Designing a nanobody against a bacterial TGS domain

A proline in a surface loop of this bacterial TGS domain-containing protein offers a small, rigid, nonpolar ring for a binder to pack against. Beside it lie a tryptophan and an isoleucine on strands, with charged residues around them. The binder here is a nanobody, a single antibody domain with three variable loops, CDR1 to CDR3. Nothing has been tested at the bench, so every structure and every effect on binding is a computed prediction.

Target sequence: MTAVSPATGEGLEEVRKNLFRLLNVVRVYSKAPGKKPDLAEPFTLRRGSTVMDMAQAVHKDFAQNLKYARIWRPDKFQGQMANREQALEDGDIIELHM

Starting nanobody: EVQLVESGGGLVQPGGSLRLSCAASGFTISEYWMSWVRQAPGKGLEWVSYIYWDDGYTNYADSVKGRFTISRDNSKNTLYLQMNSLRAEDTASYYCARWDMAELGYDVWGQGTLVTVSS

Predicted complex (target, then binder):
Amino acid sequence: MTAVSPATGEGLEEVRKNLFRLLNVVRVYSKAPGKKPDLAEPFTLRRGSTVMDMAQAVHKDFAQNLKYARIWRPDKFQGQMANREQALEDGDIIELHM
Amino acid sequence: EVQLVESGGGLVQPGGSLRLSCAASGFTISEYWMSWVRQAPGKGLEWVSYIYWDDGYTNYADSVKGRFTISRDNSKNTLYLQMNSLRAEDTASYYCARWDMAELGYDVWGQGTLVTVSS
Repeated sequence: MTAVSPATGEGLEEVRKNLFRLLNVVRVYSKAPGKKPDLAEPFTLRRGSTVMDMAQAVHKDFAQNLKYARIWRPDKFQGQMANREQALEDGDIIELHM
Repeated sequence: EVQLVESGGGLVQPGGSLRLSCAASGFTISEYWMSWVRQAPGKGLEWVSYIYWDDGYTNYADSVKGRFTISRDNSKNTLYLQMNSLRAEDTASYYCARWDMAELGYDVWGQGTLVTVSS
């Protein structure tokens, strides 16, 4: 639990950071096949959201016709194929394939 | 010139500790996802840990959770890996690496520092 001092405002930046963690959101970035990722326009999704959830956020055609995605993430996803149930993490770059 | 230089490796007994350092030059480490990646003799690369550029969120491979801690000192532009309770299977060359989202991968690597855990 984060301590807050309303009188001084000193804890407001700490509260803001803690609230962002508590918002349970992730920012994911889209990439078209053969193109660089669009880093200027992330999609904000709830934590626990999946590839399918991103496809719906992008466009209904992806949601209806999605075959697979590729994910770039520093750990083990360096363009690896992922199914529609794969959970997304903050900073993921996602290439959707219909 | 963009550069990463690791140091702090050496020979240590099982159960011991080491702290690795990775000095960065030519770029600001807090603007990039930074990782530690290791390679055991005769094996492929194994991701160990990262620290997220935005809020400093950290993550670890299951094999090192609870024993290793990644951190950074932005004022020194340096990444660290504190390794505790070392085991023989931690023997590897340890590399720091910069993840570049625009390049979709690790685009800058250090030369590596060897950690040998042996009784």

Residues are numbered sequentially along each chain, not by an antibody scheme. In the starting model, the binder's Trp33, Tyr50, Trp99 and Tyr106 surround that proline, the target's Pro74. From CDR3, Met101 and Leu104 reach the neighboring strands, while Tyr52 of CDR2 meets target Asp90. All replacements are in the binder, and each mutant is compared with the working design, the best found so far.

A102Q/Y106K alters CDR3, where Ala102 grazes target Lys36, Pro37 and Leu39, and Tyr106 rests on target Pro74 and hydrogen bonds to its backbone. Predicted binding is greatly reduced, and no reliable complex emerges. Lysine lacks a flat ring to cover the proline and brings positive charge near target Arg73, though the glutamine may also be responsible.

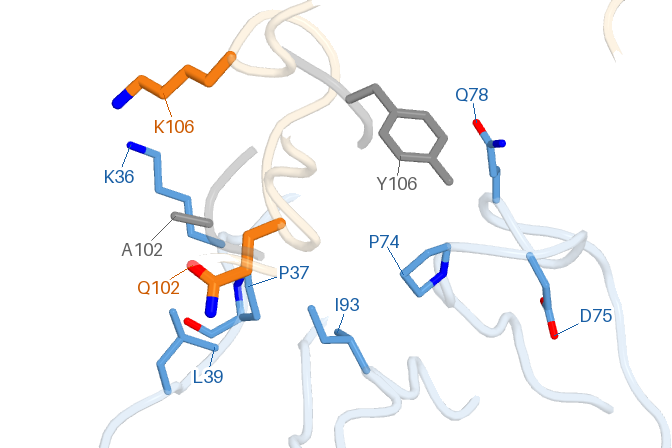
A102Q/Y106K laid onto the earlier pose near target Pro37, Leu39 and Pro74, with old side chains gray, new ones orange and target residues blue. Here and below, any dashes link polar atoms that lie close in one sampled model; only those that persist from model to model count as bonds in the text.

In Y52S/L104Y, the original Tyr52 hydrogen bonds to target Asp90 and lies against it and Gly91. Leu104 sits among target Lys31, Pro37, Trp72 and Ile93. This mutant underperforms badly in silico and cannot be placed with confidence. Serine may be too short to reach the aspartate, and tyrosine too bulky for the leucine's niche.

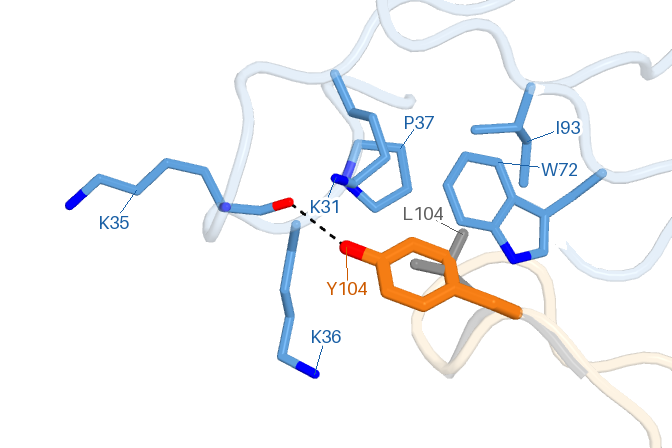
L104Y with target Lys31, Pro37, Trp72 and Ile93.

W99F/L104W changes that leucine together with Trp99, which lies against target Trp72, Arg73, Pro74 and Gln78. Predicted binding falls steeply, with no trustworthy pose. Phenylalanine offers less surface at 99, while tryptophan could crowd the niche at 104; their effects cannot be separated.

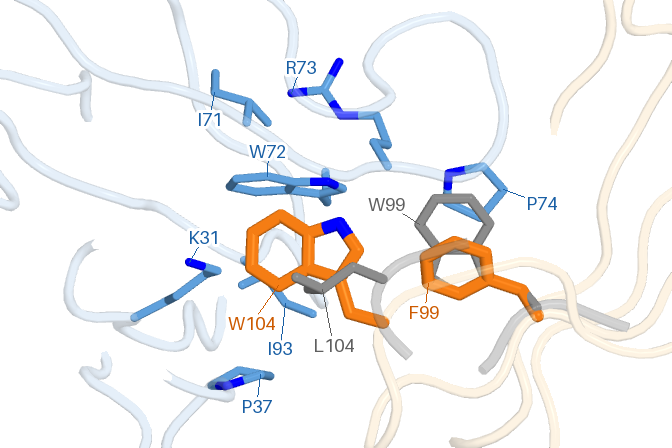
W99F/L104W laid onto the earlier pose, with target Lys31, Trp72, Arg73 and Pro74.

W33Y/W53P replaces two tryptophans. Trp33 in CDR1 touches target Pro74 and Gly91, whereas Trp53 in CDR2 has no lasting target contact. The mutant outperforms the start by a wide margin in silico and becomes the working design.

Tyr33 touches only the proline and Pro53 makes no steady contact, so the explanation may lie elsewhere. The binder's Asp55 gains a salt bridge to target Arg21, Tyr52 now hydrogen bonds to the backbone of target Asp90, and Tyr50 reaches target Asp75. Binder Asp54 loses its salt bridge to target Arg27, and Trp99 leaves target Gln78. A smaller ring at 33 and a backbone-restricting proline at 53 may together let CDR2 settle differently.

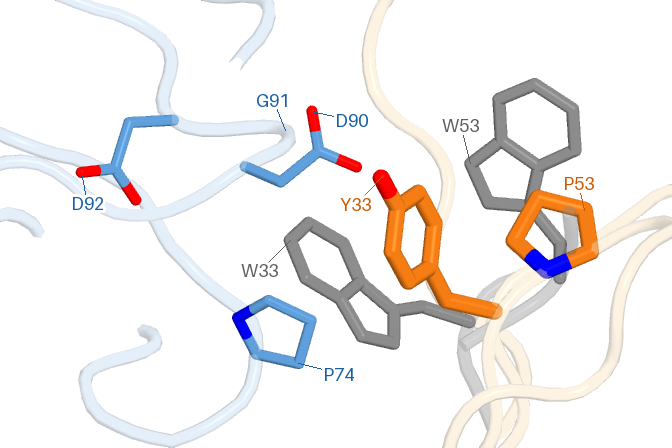
W33Y/W53P with target Pro74, Asp90 and Gly91.

Y52G/P53W removes the tyrosine bonded to target Asp90 and restores tryptophan in place of the noncontacting proline. Predicted binding is reduced. The pose shifts, Gly52 makes no steady contact, and Trp53 only brushes target Arg27 and Tyr29. Binder Tyr33 picks up hydrogen bonds to target Asp90 and Gly91, but Asp55 and Tyr57 both lose target Arg21. The new bonds apparently do not compensate.

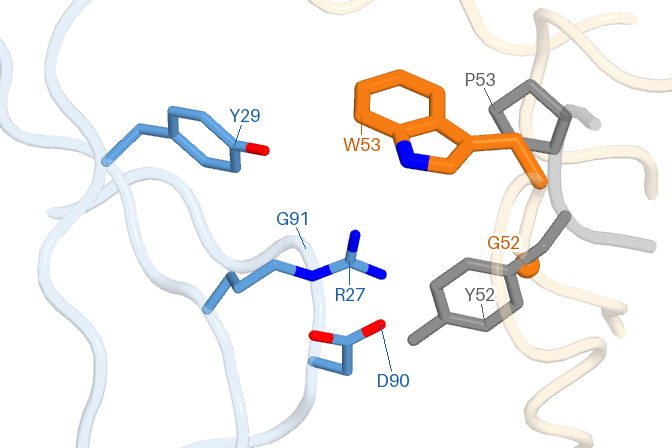
Y52G/P53W with target Arg27, Tyr29, Asp90 and Gly91.

Y52G/Y57F removes the same tyrosine and takes the hydroxyl from Tyr57, which leans on target Arg21. The mutant underperforms in silico. Phe57 moves to target Arg47 and Glu89, binder Tyr33 again bonds to target Asp90, and the Asp55 salt bridge again disappears. Since both glycine mutants share this pattern, Tyr52 probably helps position CDR2 as well as touching the target.

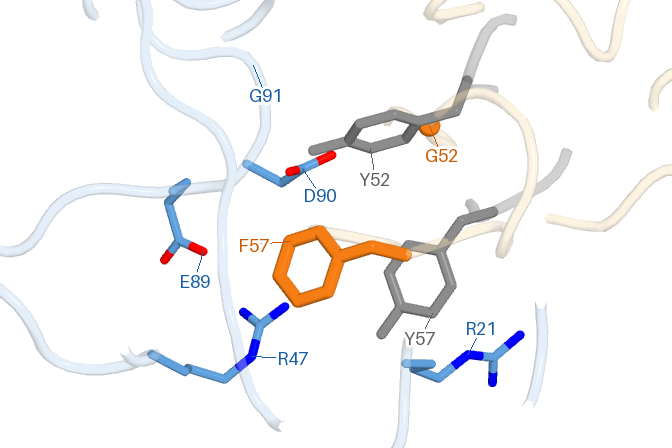
Y52G/Y57F with target Arg21, Arg47, Glu89 and Asp90.

Y33I/L104V puts branched aliphatic residues in place of Tyr33, on target Pro74, and Leu104, beside target Trp72. A large reduction in predicted binding follows. Both new residues keep their predecessors' partners, although binder Tyr52 stops packing against target Asp90, and Trp99 and Tyr106 lose target Phe77. The contacts explain little, but the ring at 33 may support neighboring aromatics in a way isoleucine cannot.

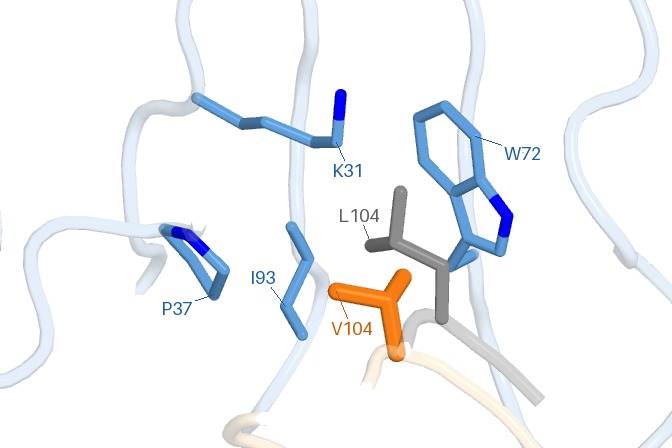
L104V with target Lys31, Pro37, Trp72 and Ile93.

Y50H/L104R changes Tyr50, which covers target Pro74 and Asp75, and the leucine next to target Lys31 and Trp72. It underperforms severely in silico, giving no dependable pose. Arginine would put a long, positive side chain beside a lysine, and histidine offers a smaller, more polar ring to the proline. Either could be costly.

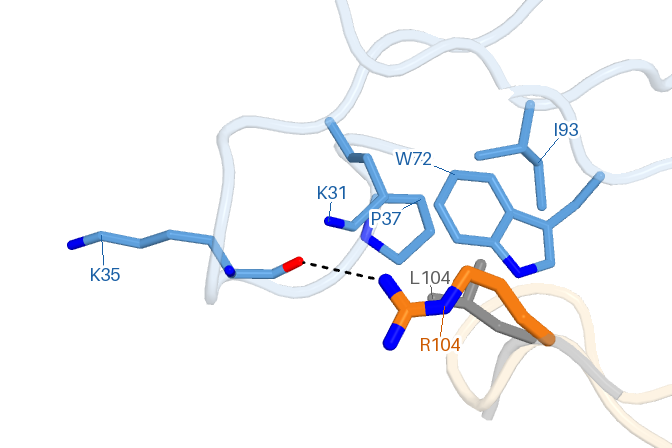
L104R with target Lys31, Lys35, Pro37 and Trp72.

Y50R/Y57F replaces the CDR2 tyrosines that touch target Pro74 and Asp75, and target Arg21, respectively. Predicted binding is sharply reduced and the placement is uncertain. Arginine might in principle pair with the aspartate, but both mutants lacking Tyr50 suggest that its ring is hard to replace. Neither isolates it.

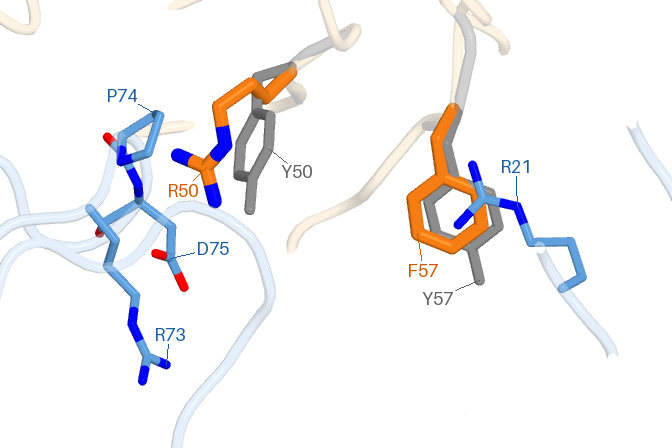
Y50R/Y57F laid onto the earlier pose, with target Arg21, Pro74 and Asp75.

L104T/D107T introduces two threonines into CDR3. Leu104 contacts target Lys31, Pro37, Trp72 and Ile93, while Asp107 has no steady partner on the target. Predicted binding is improved, and both replacements pass into the working design.

Thr104 keeps all four partners, Thr107 remains out of contact, and binder Asp54 now lies against target Lys17. A small, partly polar residue may suit a niche bordered by lysine. Size alone is an unlikely explanation, because the mutant with similarly shaped valine fared poorly, albeit alongside Y33I. Removing the charge at 107 could equally matter.

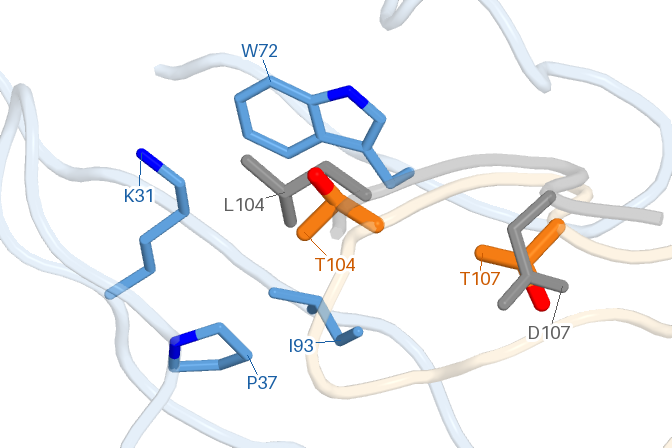
L104T/D107T with target Lys31, Pro37, Trp72 and Ile93.

D55N/A102L neutralizes Asp55, which touches target Lys17 and pairs with target Arg21, and enlarges Ala102 at the edge of target Leu39. This combination underperforms in silico. Leu102 does pack against that leucine, but Asn55 merely skims target Arg27, and binder Asp54 and Tyr57 lose their packing on the lysine and arginine. Added nonpolar contact seems not to repay the lost charge pair.

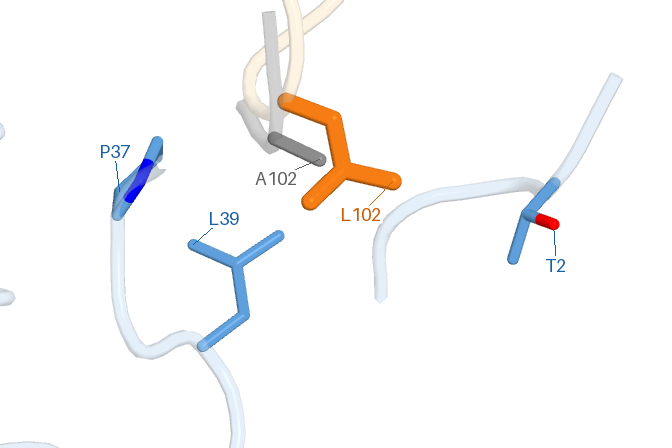
A102L with target Thr2, Pro37 and Leu39.

Y33W/D55N neutralizes the same aspartate and returns Tyr33, on target Pro74, to tryptophan. Predicted binding is reduced. Trp33 regains target Gly91, Asn55 has no steady partner, and binder Asp54 and Tyr57 suffer the same losses as before. The repetition suggests that the charge at 55 holds this stretch of CDR2 against the target's basic helix.

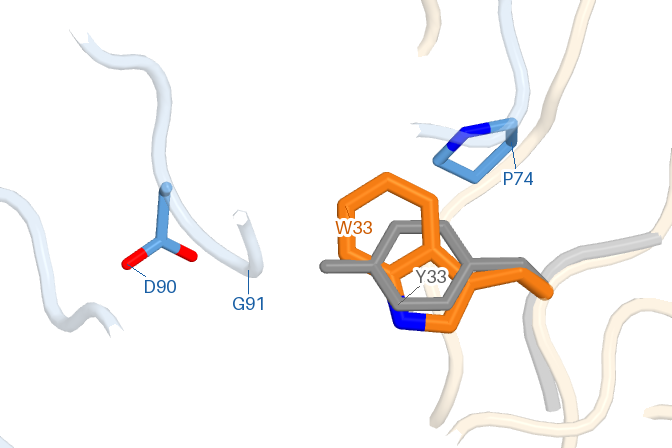
Y33W with target Pro74, Asp90 and Gly91.

D55N/W99L combines removal of that salt bridge to target Arg21 with a change to Trp99, which spans target Trp72, Arg73 and Pro74. The mutant greatly underperforms in silico, and no convincing complex forms. The other Asn55 mutants kept a pose, so losing the broad aromatic surface at 99 probably adds considerable damage.

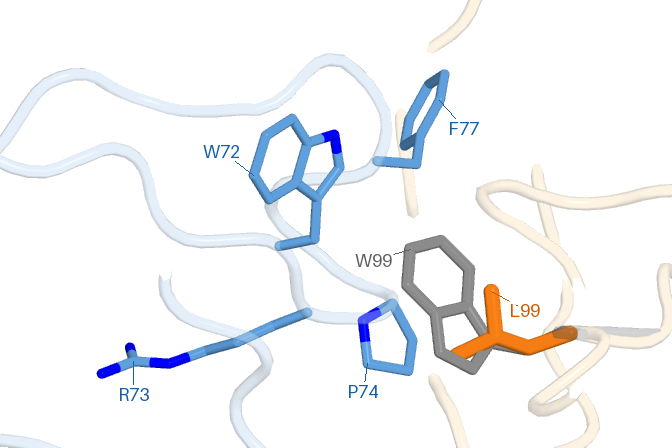
W99L laid onto the earlier pose, with target Trp72, Arg73, Pro74 and Phe77.

W99Q/T104L changes two residues that both touch target Trp72, restoring the original leucine at 104. Predicted binding drops heavily, leaving no credible pose. Leucine was accommodated in earlier designs, which makes glutamine the likelier cause. Its flexible, polar side chain is a poor substitute for an indole ring.

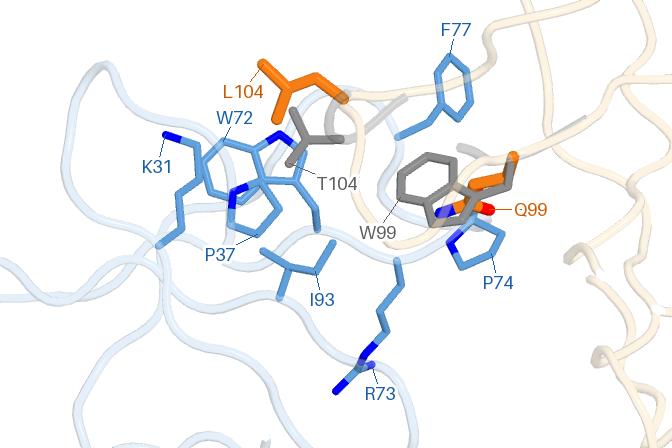
W99Q/T104L laid onto the earlier pose, with target Lys31, Trp72, Pro74 and Ile93.

W99Y/M101L alters the tryptophan over target residues 72 to 74 and also Met101, which stretches across target Tyr29, Leu39, Gly91 and Ile93. The pair underperforms in silico. Tyr99 keeps the arginine and proline but loses target Trp72, and Leu101 retains only target Leu39 and Ile93. Each seems to cover less of its patch than the residue it replaces.

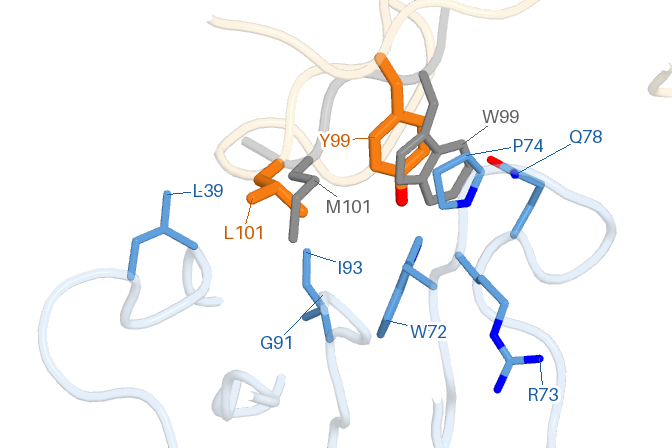
W99Y/M101L with target Leu39, Trp72, Pro74 and Ile93.

Y33R/M101P replaces the ring on target Pro74 and the methionine that reaches target Tyr29 and Leu39. Predicted binding is far weaker, and the binder has no well-defined position. Proline lacks methionine's reach and could distort CDR3, while arginine would bring charge into the aromatic cluster.

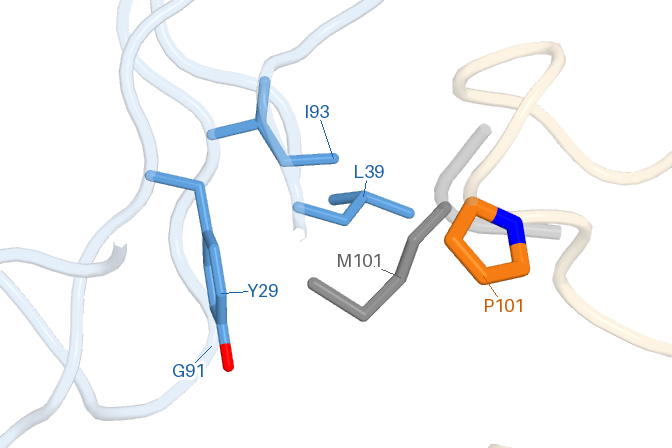
M101P laid onto the earlier pose, with target Tyr29, Leu39, Gly91 and Ile93.

D54R/W99F reverses the charge of Asp54, which forms a salt bridge with target Lys17, and shrinks the tryptophan on target Trp72, Arg73 and Pro74. Predicted binding is reduced. Phe99 keeps all three partners, and binder Trp47 and Thr104 gain hydrogen bonds to the target, but Arg54 only grazes target Glu13. The lost salt bridge is a plausible cause, though the smaller ring may contribute.

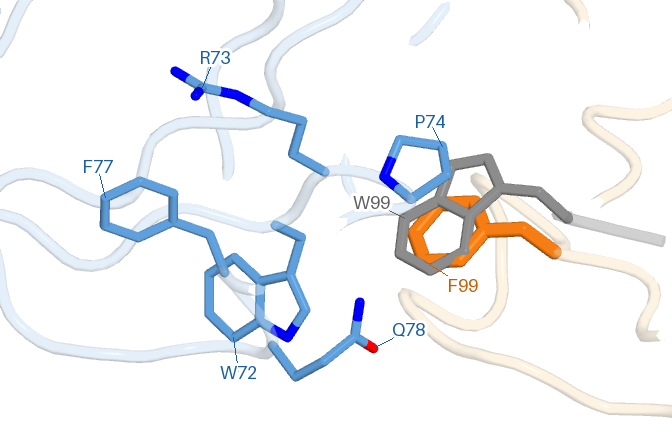
W99F with target Trp72, Arg73, Pro74 and Phe77.

The best design overall carries W33Y/W53P/L104T/D107T. It far outperforms the starting nanobody in silico, although confidence in its modelled interface is only moderate.

Final nanobody: EVQLVESGGGLVQPGGSLRLSCAASGFTISEYYMSWVRQAPGKGLEWVSYIYPDDGYTNYADSVKGRFTISRDNSKNTLYLQMNSLRAEDTASYYCARWDMAETGYTVWGQGTLVTVSS

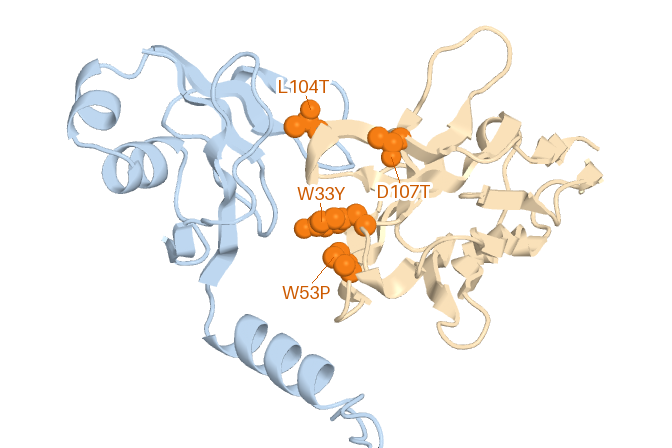
The whole final complex, with the target pale blue, the binder pale orange and the side chains that differ from the start as orange spheres.

Because replacements always came in pairs, preferences at single positions remain inferences. The predictions favor an aromatic cluster around target Pro74, built from the binder's Tyr33, Tyr50, Trp99 and Tyr106, with framework Trp47 against target Asp75. At 99, mutants with smaller rings can keep a pose, whereas those with leucine or glutamine do not. Beside the cluster, the favored binder has a long, flexible methionine at 101 across target Tyr29, Leu39 and Ile93, and a compact threonine at 104 against target Trp72, accompanied by Thr107.

At the rim, the predictions favor acids facing the target's basic residues: binder Asp54 with target Lys17, Asp55 with target Arg21, and Glu103 with target Lys36. In CDR2 they also favor Tyr52 on target Asp90, proline at 53 and Tyr57 against target Arg21. They argue against bulky or positive side chains at 104, nonaromatic or basic residues in the cluster, glycine at 52, and loss of negative charge at 54 or 55.